# Side-chain replacements in a minibinder against TraD

The target was the conjugal transfer protein TraD from Pseudomonadota. Its binding site lay mainly along a helical stretch, rich in arginine at one end and largely nonpolar at the other.

Target sequence: MLRHLSATLAALQRNRAARNRRQAAQARNDMRAWQVERRKRTRHLIELGGLVVKAGIVELTKDDRATIYGALLWISAKLQSHEGERARRSWAAKGRQAFDVEQREEPTGRQLSRRRTPVDPRL

The binder was a 68-residue minibinder with two helices.

Starting sequence: LEDEIFKTVVKAMDEVQDGLDKEMFSELRATESEEEKEEIKEFFDSLIHKVEAEAIAVYVKLLMEARQ

The two are predicted to dock like this:
Amino acid sequence: MLRHLSATLAALQRNRAARNRRQAAQARNDMRAWQVERRKRTRHLIELGGLVVKAGIVELTKDDRATIYGALLWISAKLQSHEGERARRSWAAKGRQAFDVEQREEPTGRQLSRRRTPVDPRL
Amino acid sequence: LEDEIFKTVVKAMDEVQDGLDKEMFSELRATESEEEKEEIKEFFDSLIHKVEAEAIAVYVKLLMEARQ
């Protein structure tokens, strides 16, 4: 009976030691991964700022912080509504279409926008 | 040109983050208290978020100027 308890305690101690070694190796890898993930987050946030410009929001709102924030609050409310999933799919499709236009200019070397309108409307 | 603006801002931000990481690790090495180490990490995390906000603002401004 005491030998069974002693063996069980020894097994638990070995398991703890093995877990501690694995956790130490994990912590070292997590630090490098953390730096990589932070840089990806920063790059992504910078890109998101560019989307606001590309969508024309800054110009359309005359760069008014309150108006931009109010518009984003409306988007958030729509996404939380009963129509949210439909809106999310619709907006994702429109965004993909816009990205595809940008991508086709680069990969094909053919530029449809060039044939479409070389003159910028000043109106 | 817009690709170059994006790359320049991201590269500058990468360099700032590298410098801040070096400073943070230097302070962590000089500290033995686990409580103080967490305070140091929180301080540098706050700095990273502030610099991110500035990098985003700079990119937005430069992108708008390029599109005029």

All structures and binding outcomes were computed, and none was tested experimentally. Each design was compared with the parent sequence, meaning the best design up to that point. Replacements always refer to binder residues.

## Glu39Lys/Ile48Ser

In the second helix, Glu39 had no steady target contact, while Ile48 rested against target Arg38. For this variant, predicted affinity stayed level with the parent sequence. Lys39 remained uninvolved, and Ser48 hydrogen-bonded to target Arg38 and Arg41, perhaps offsetting the lost packing.

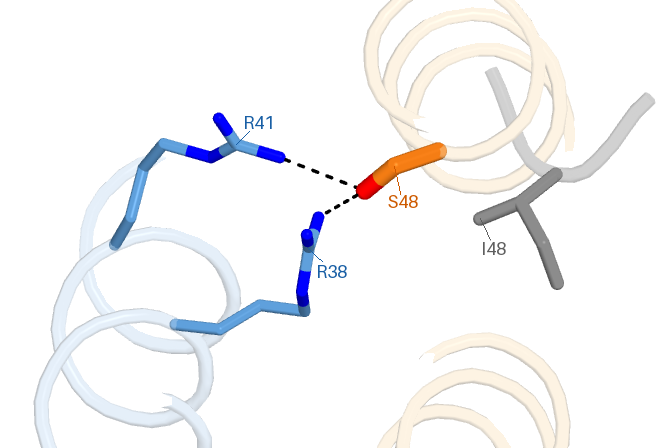
Ile48Ser beside target Arg38 and Arg41, with the old side chain gray, the new one orange and target residues blue. These views use one predicted model apiece and draw its polar contacts as dashes; only those that persist from model to model count as bonds in the text.

## Met13Gly

Met13, in the first helix, lay against target Thr42. With glycine there, the binder was predicted to hold the target about as tightly as before. Gly13 made no steady contact, suggesting that the methionine side chain was dispensable.

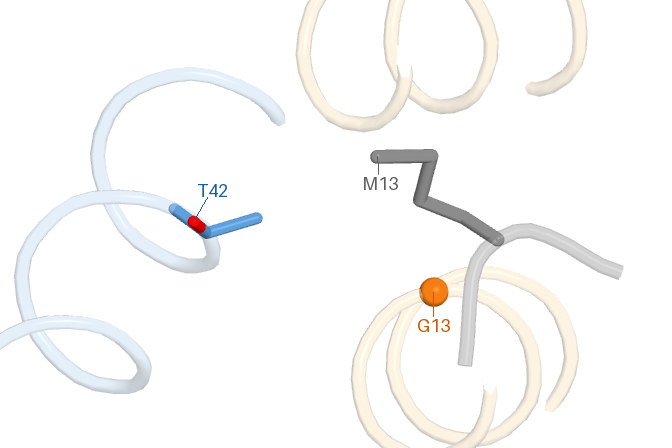
Met13Gly beside target Thr42.

## Gln17Trp/Arg67Phe

Gln17 hydrogen-bonded to target Arg38 and Thr42, and Arg67 leaned on target Lys54. Given both replacements, binding was expected to diminish. The binder could not be placed reliably. Losing the glutamine's hydrogen bonds was a plausible cause, but neither replacement was tested alone.

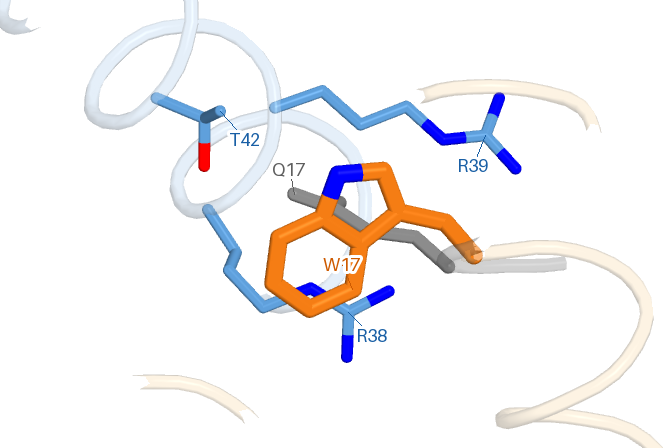
Gln17Trp laid onto the parent's pose, with target Arg38, Arg39 and Thr42.

## Ile56Tyr

Ile56, in the second helix, packed against target Leu45 and Ile46. Once tyrosine was introduced, the design became a far weaker binder in the prediction. No dependable bound arrangement emerged, possibly because this nonpolar patch had no room for a long aromatic side chain with a polar tip.

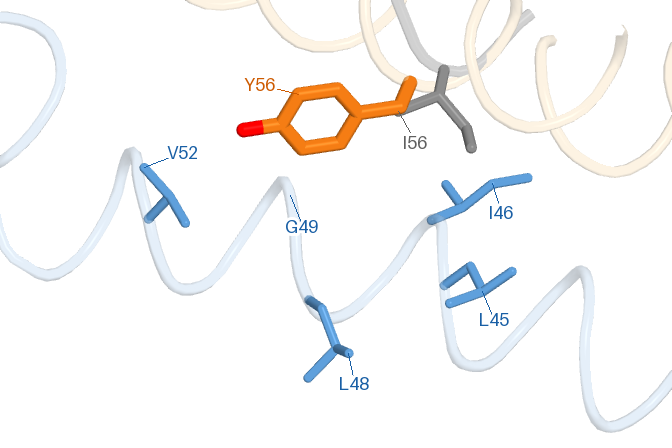
Ile56Tyr among target Leu45, Ile46, Leu48, Gly49 and Val52.

## Glu52Ile

Glu52 formed a salt bridge with target Arg41 and a hydrogen bond with target Thr42. With isoleucine in its place, the binder was modelled as an essentially unchanged partner. Ile52 only grazed target Thr42 and Leu45. The glutamate's polar bonds may have done little more than repay the cost of shedding water.

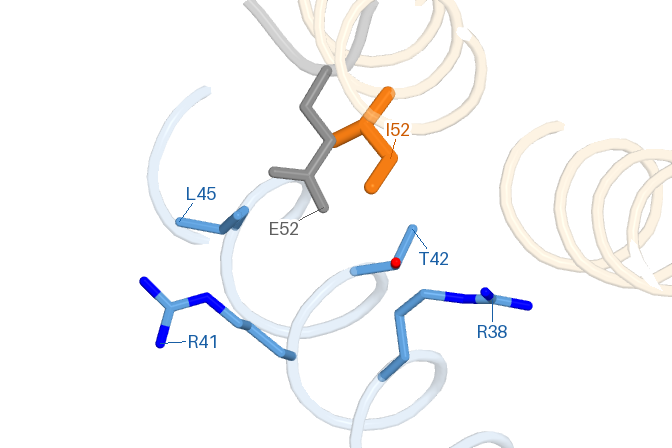
Glu52Ile with target Arg38, Arg41, Thr42 and Leu45.

## Asp45Leu

Asp45, in the second helix, had no lasting contact with the target. When leucine was introduced, the predicted complex was tighter. Leu45 packed against target Trp34, probably giving the indole ring a better neighbour than a carboxylate. Binder Asp14 and Asp18 also gained salt bridges to target Arg38, and Asp21 a hydrogen bond to target Trp34. This design became the parent sequence.

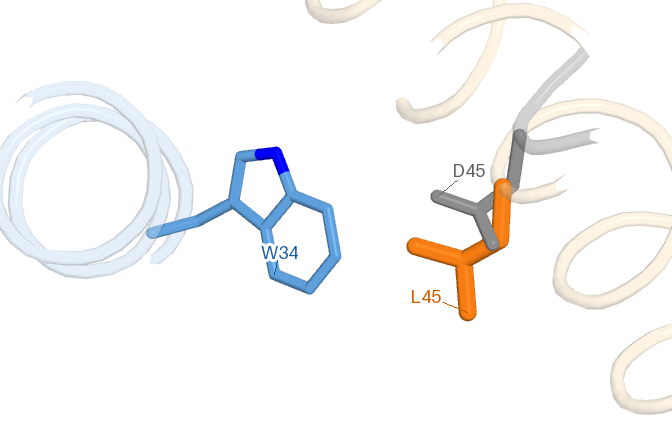
Asp45Leu beside target Trp34.

## Phe25Val/Val60Met

Phe25 covered target Asp30, Met31 and Trp34, while Val60 met target Gly49 and Val53. Computed affinity for the double variant stayed level. Val25 lost the ring's contacts, and Met60 kept the same partners as valine. Either both changes were tolerated or their effects cancelled.

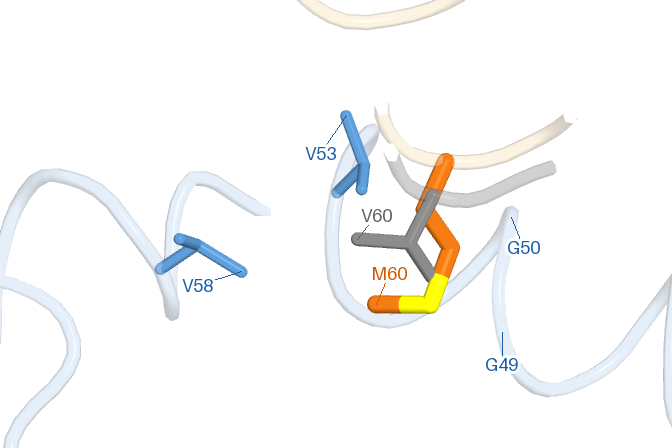
Val60Met with target Gly49, Gly50, Val53 and Val58.

## Ala55Leu

Ala55, in the second helix, just reached target Ile46. The leucine variant was predicted to bind much like the parent sequence. Leu55 found no steady partner, so its added nonpolar surface apparently went unused.

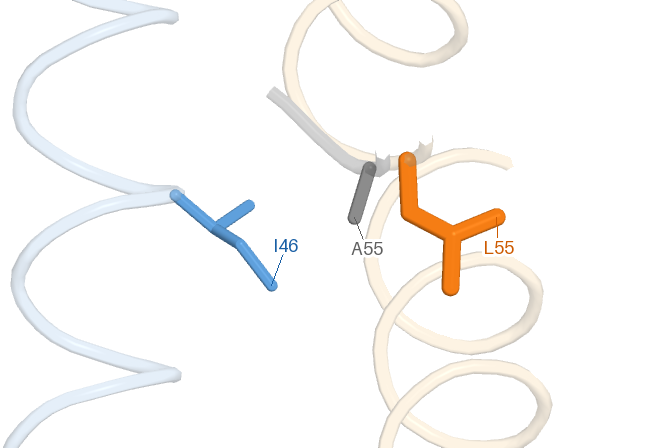
Ala55Leu beside target Ile46.

## Phe25Met/Ile48Asn

Phe25 lay across target Asp30, Met31 and Trp34, and Ile48 against target Arg38. Given these replacements, weaker binding was expected. Met25 retained only target Met31, while Asn48 hydrogen-bonded to target Arg38. Reduced nonpolar packing was a likely cause, though this design could not apportion the loss.

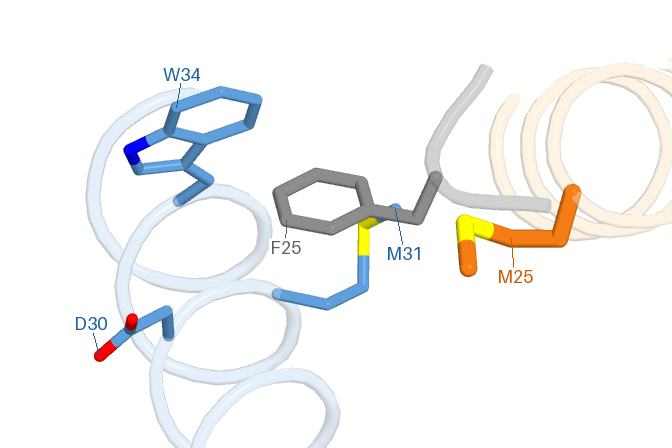
Phe25Met with target Asp30, Met31 and Trp34.

## Val10Ala/Asp21Lys

Val10 brushed target Arg43 and Ile46. Asp21 formed a salt bridge with target Arg38, hydrogen-bonded to target Trp34 and touched target Gln35. With both replaced, the design became a much weaker predicted binder and could not be positioned with confidence. Lysine was probably repelled by the target's arginines, although a contribution from Ala10 could not be excluded.

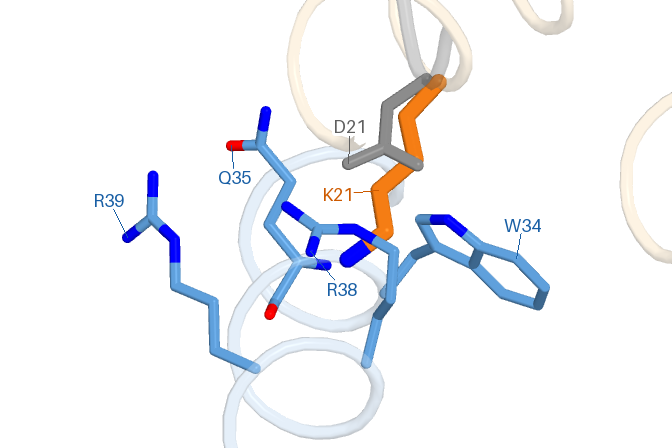
Asp21Lys laid onto the parent's pose, with target Trp34, Gln35, Arg38 and Arg39.

## Leu1Ser/His49Arg

Leu1, at the amino terminus, had no steady contact, and His49 rested on target Arg41. With serine and arginine installed, the binder was modelled as a tighter partner. Ser1 grazed target Glu106, and Arg49 sat near the like charge of target Arg41, so these contacts did not explain the gain. Elsewhere, binder Gln17 and Asp21 engaged target Arg39, while Asp14 and Asp18 lost their salt bridges to target Arg38. Both replacements were carried forward.

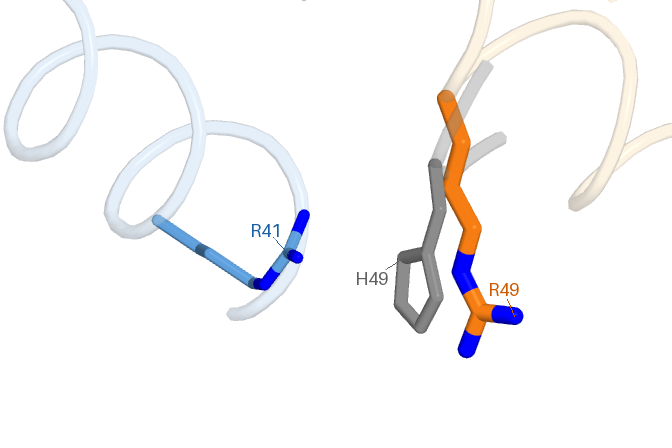
His49Arg beside target Arg41.

## Ser1Thr/Asp14Glu

Ser1 and Asp14 made only glancing contact with target Glu106 and Arg39, respectively. When both were replaced, the computed complex was far weaker. Thr1 had no steady partner, while Glu14 lay against target Arg39 and formed a salt bridge with target Arg43. Binder Gln17 and Asp21 shifted from target Arg39 toward Arg38. The longer acid may have disturbed this network, but the contacts did not account for so large a loss.

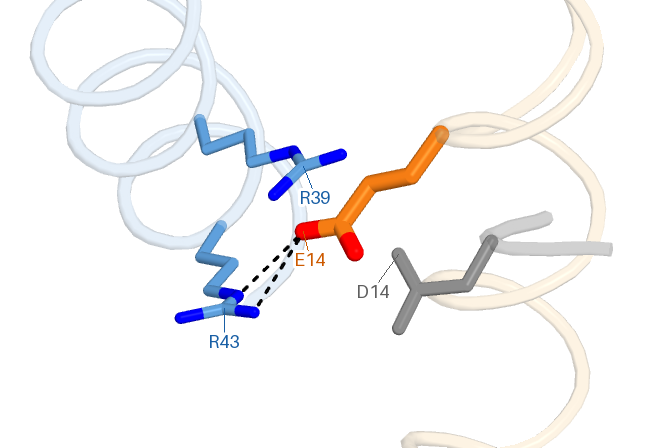
Asp14Glu with target Arg39 and Arg43.

## Glu52Lys/Tyr59Asn

Glu52 bonded to target Arg41 and Thr42, and Tyr59 lay over target Ile46 and Gly50. For this variant, predicted affinity fell sharply, and no reliable complex was obtained. Since isoleucine had been tolerated at position 52, losing the acid seemed an insufficient explanation. Charge repulsion, removal of the tyrosine ring, or both were likelier.

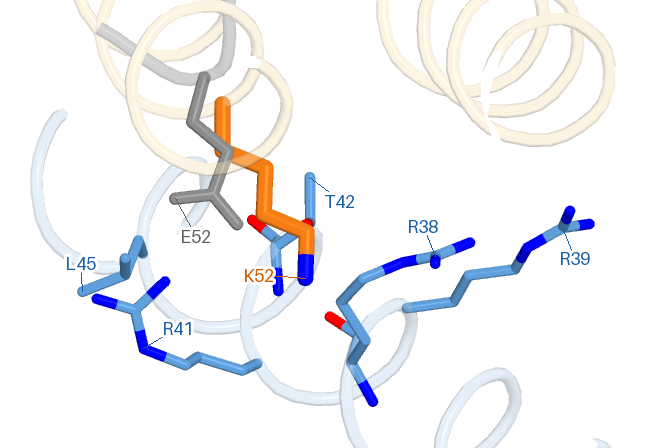
Glu52Lys laid onto the parent's pose, with target Arg38, Arg39, Arg41, Thr42 and Leu45.

## Ile48Asn

Ile48 packed against target Arg38. With asparagine as the sole change, the binder was predicted to hold the target more loosely. Asn48 scarcely reached that arginine, suggesting lost packing without the compensating hydrogen bonds that serine had made in an earlier background.

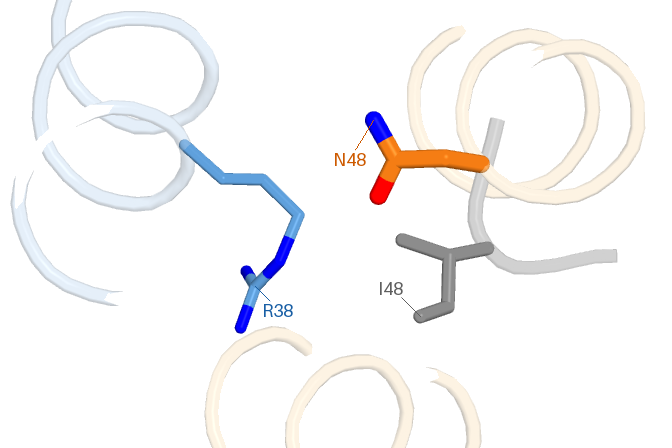
Ile48Asn beside target Arg38.

## Leu28Trp

Leu28, late in the first helix, lightly touched target Met31. Given tryptophan, binding was expected to diminish. The ring found no steady partner, and distant binder Arg67 came near the like charge of target Lys54. Neither observation clearly explained the decline.

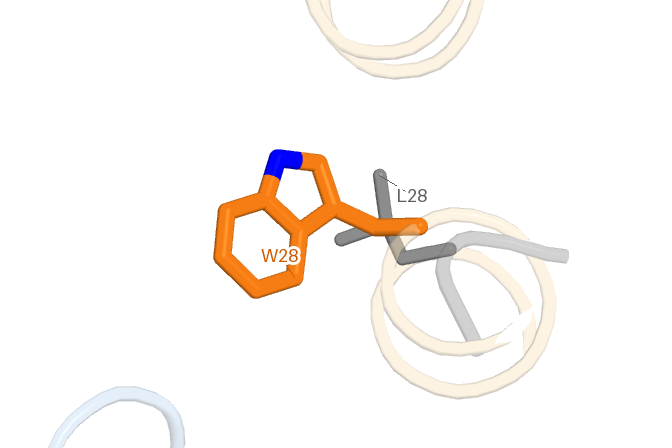
Leu28Trp with the parent laid onto the new pose and no target residue close enough to draw.

## Ile48Trp

The parent sequence still had Ile48 against target Arg38. Once tryptophan was introduced, the design became a far weaker binder in the model. Trp48 kept that contact, but binder Gln17 lost its hydrogen bond to target Arg38, and Asp21 its salt bridge to target Arg39. The bulky ring may have crowded the polar network.

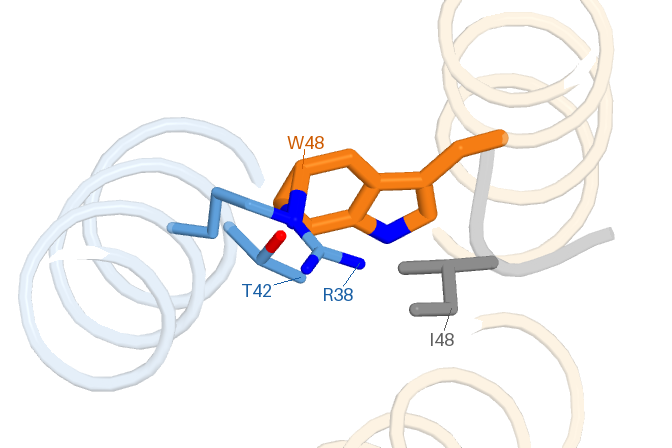
Ile48Trp with target Arg38 and Thr42.

## Asp21Met

Asp21 formed salt bridges with target Arg38 and Arg39 and a hydrogen bond with target Gln35. With methionine there, the binder was predicted to be a looser partner. Met21 packed against target Trp34, Gln35 and Arg38, which apparently could not substitute for the charge pairing.

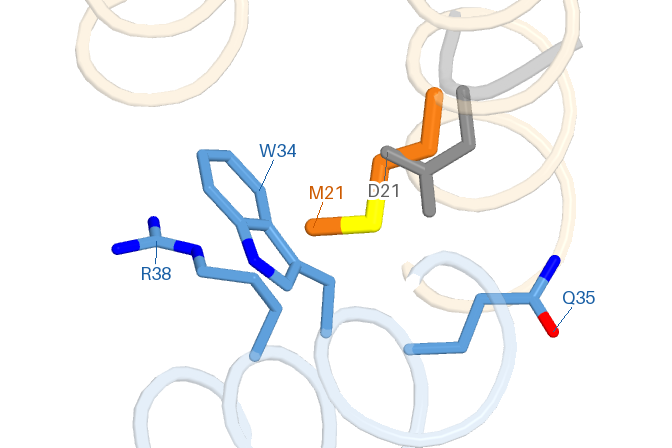
Asp21Met with target Trp34, Gln35 and Arg38, the parent laid onto the new pose.

## Met13Ala

Met13 rested against target Thr42. When alanine was introduced, the modelled complex was tighter. Ala13 only brushed that threonine, while binder Val10 gained packing against target Ile46 and Asp14 engaged target Arg38 and Arg39. A small side chain may have let the helix settle against the target. Glycine, neutral in an earlier parent, also removed bulk but favours helices much less. The alanine was retained.

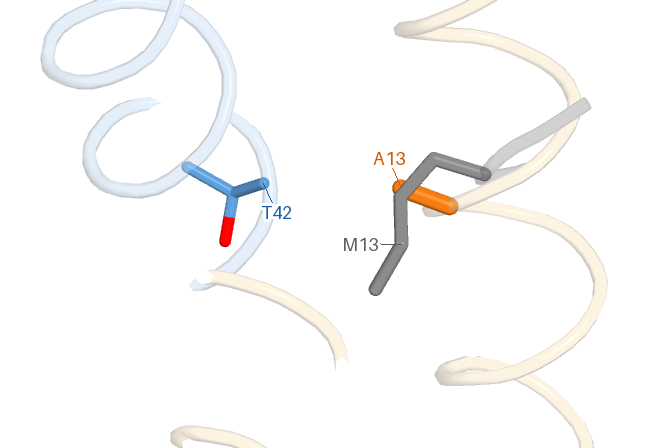
Met13Ala beside target Thr42.

## Leu1Ser/Met13Ala/Asp45Leu/His49Arg

The best design combined these four replacements. Its predicted binding was far better than that of the starting sequence, and its interface was modelled with confidence.

Final sequence: SEDEIFKTVVKAADEVQDGLDKEMFSELRATESEEEKEEIKEFFLSLIRKVEAEAIAVYVKLLMEARQ

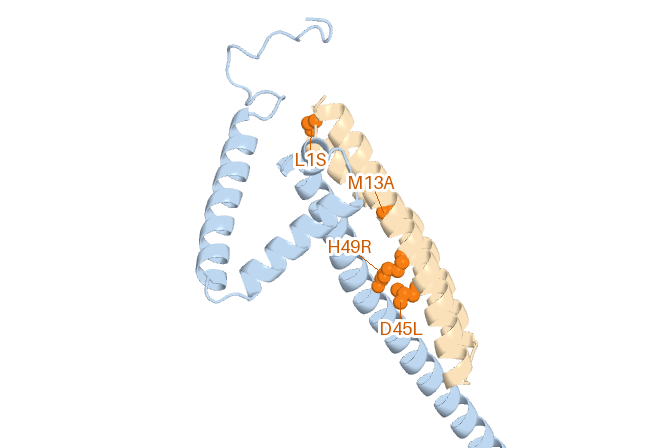
The final complex, with the target pale blue, the binder pale orange and side chains that differ from the start as orange spheres.

## What the target wants from a binder

At the target's arginine-rich end, the predictions favoured acidic and polar groups bordered by nonpolar packing. Binder Asp14, Asp18 and Asp21 paired with target Arg38 or Arg39, and Gln17 hydrogen-bonded to target Arg38 and Thr42. The case for an acid was clearest at position 21. Binder Phe25, Leu45 and Ile48 gathered around target Trp34, with single replacements supporting medium-sized aliphatic side chains at positions 45 and 48.

Along the more nonpolar stretch from target Leu45 to Val58, the favoured design presented Phe6, Val10, Ile56, Tyr59, Val60, Leu63 and Met64. Alanine was preferred at binder position 13, Ser1 and Arg49 were supported only as a pair, and positions 52 and 55 tolerated isoleucine and leucine, respectively.

The predictions disfavoured large aromatic residues at binder positions 28, 48 and 56, asparagine at 48, and removal of the acid at 21. Paired replacements also cautioned, less directly, against tryptophan at 17, a longer acid at 14, loss of the ring at 59, and lysine at 21 or 52, where it would face the target's arginines.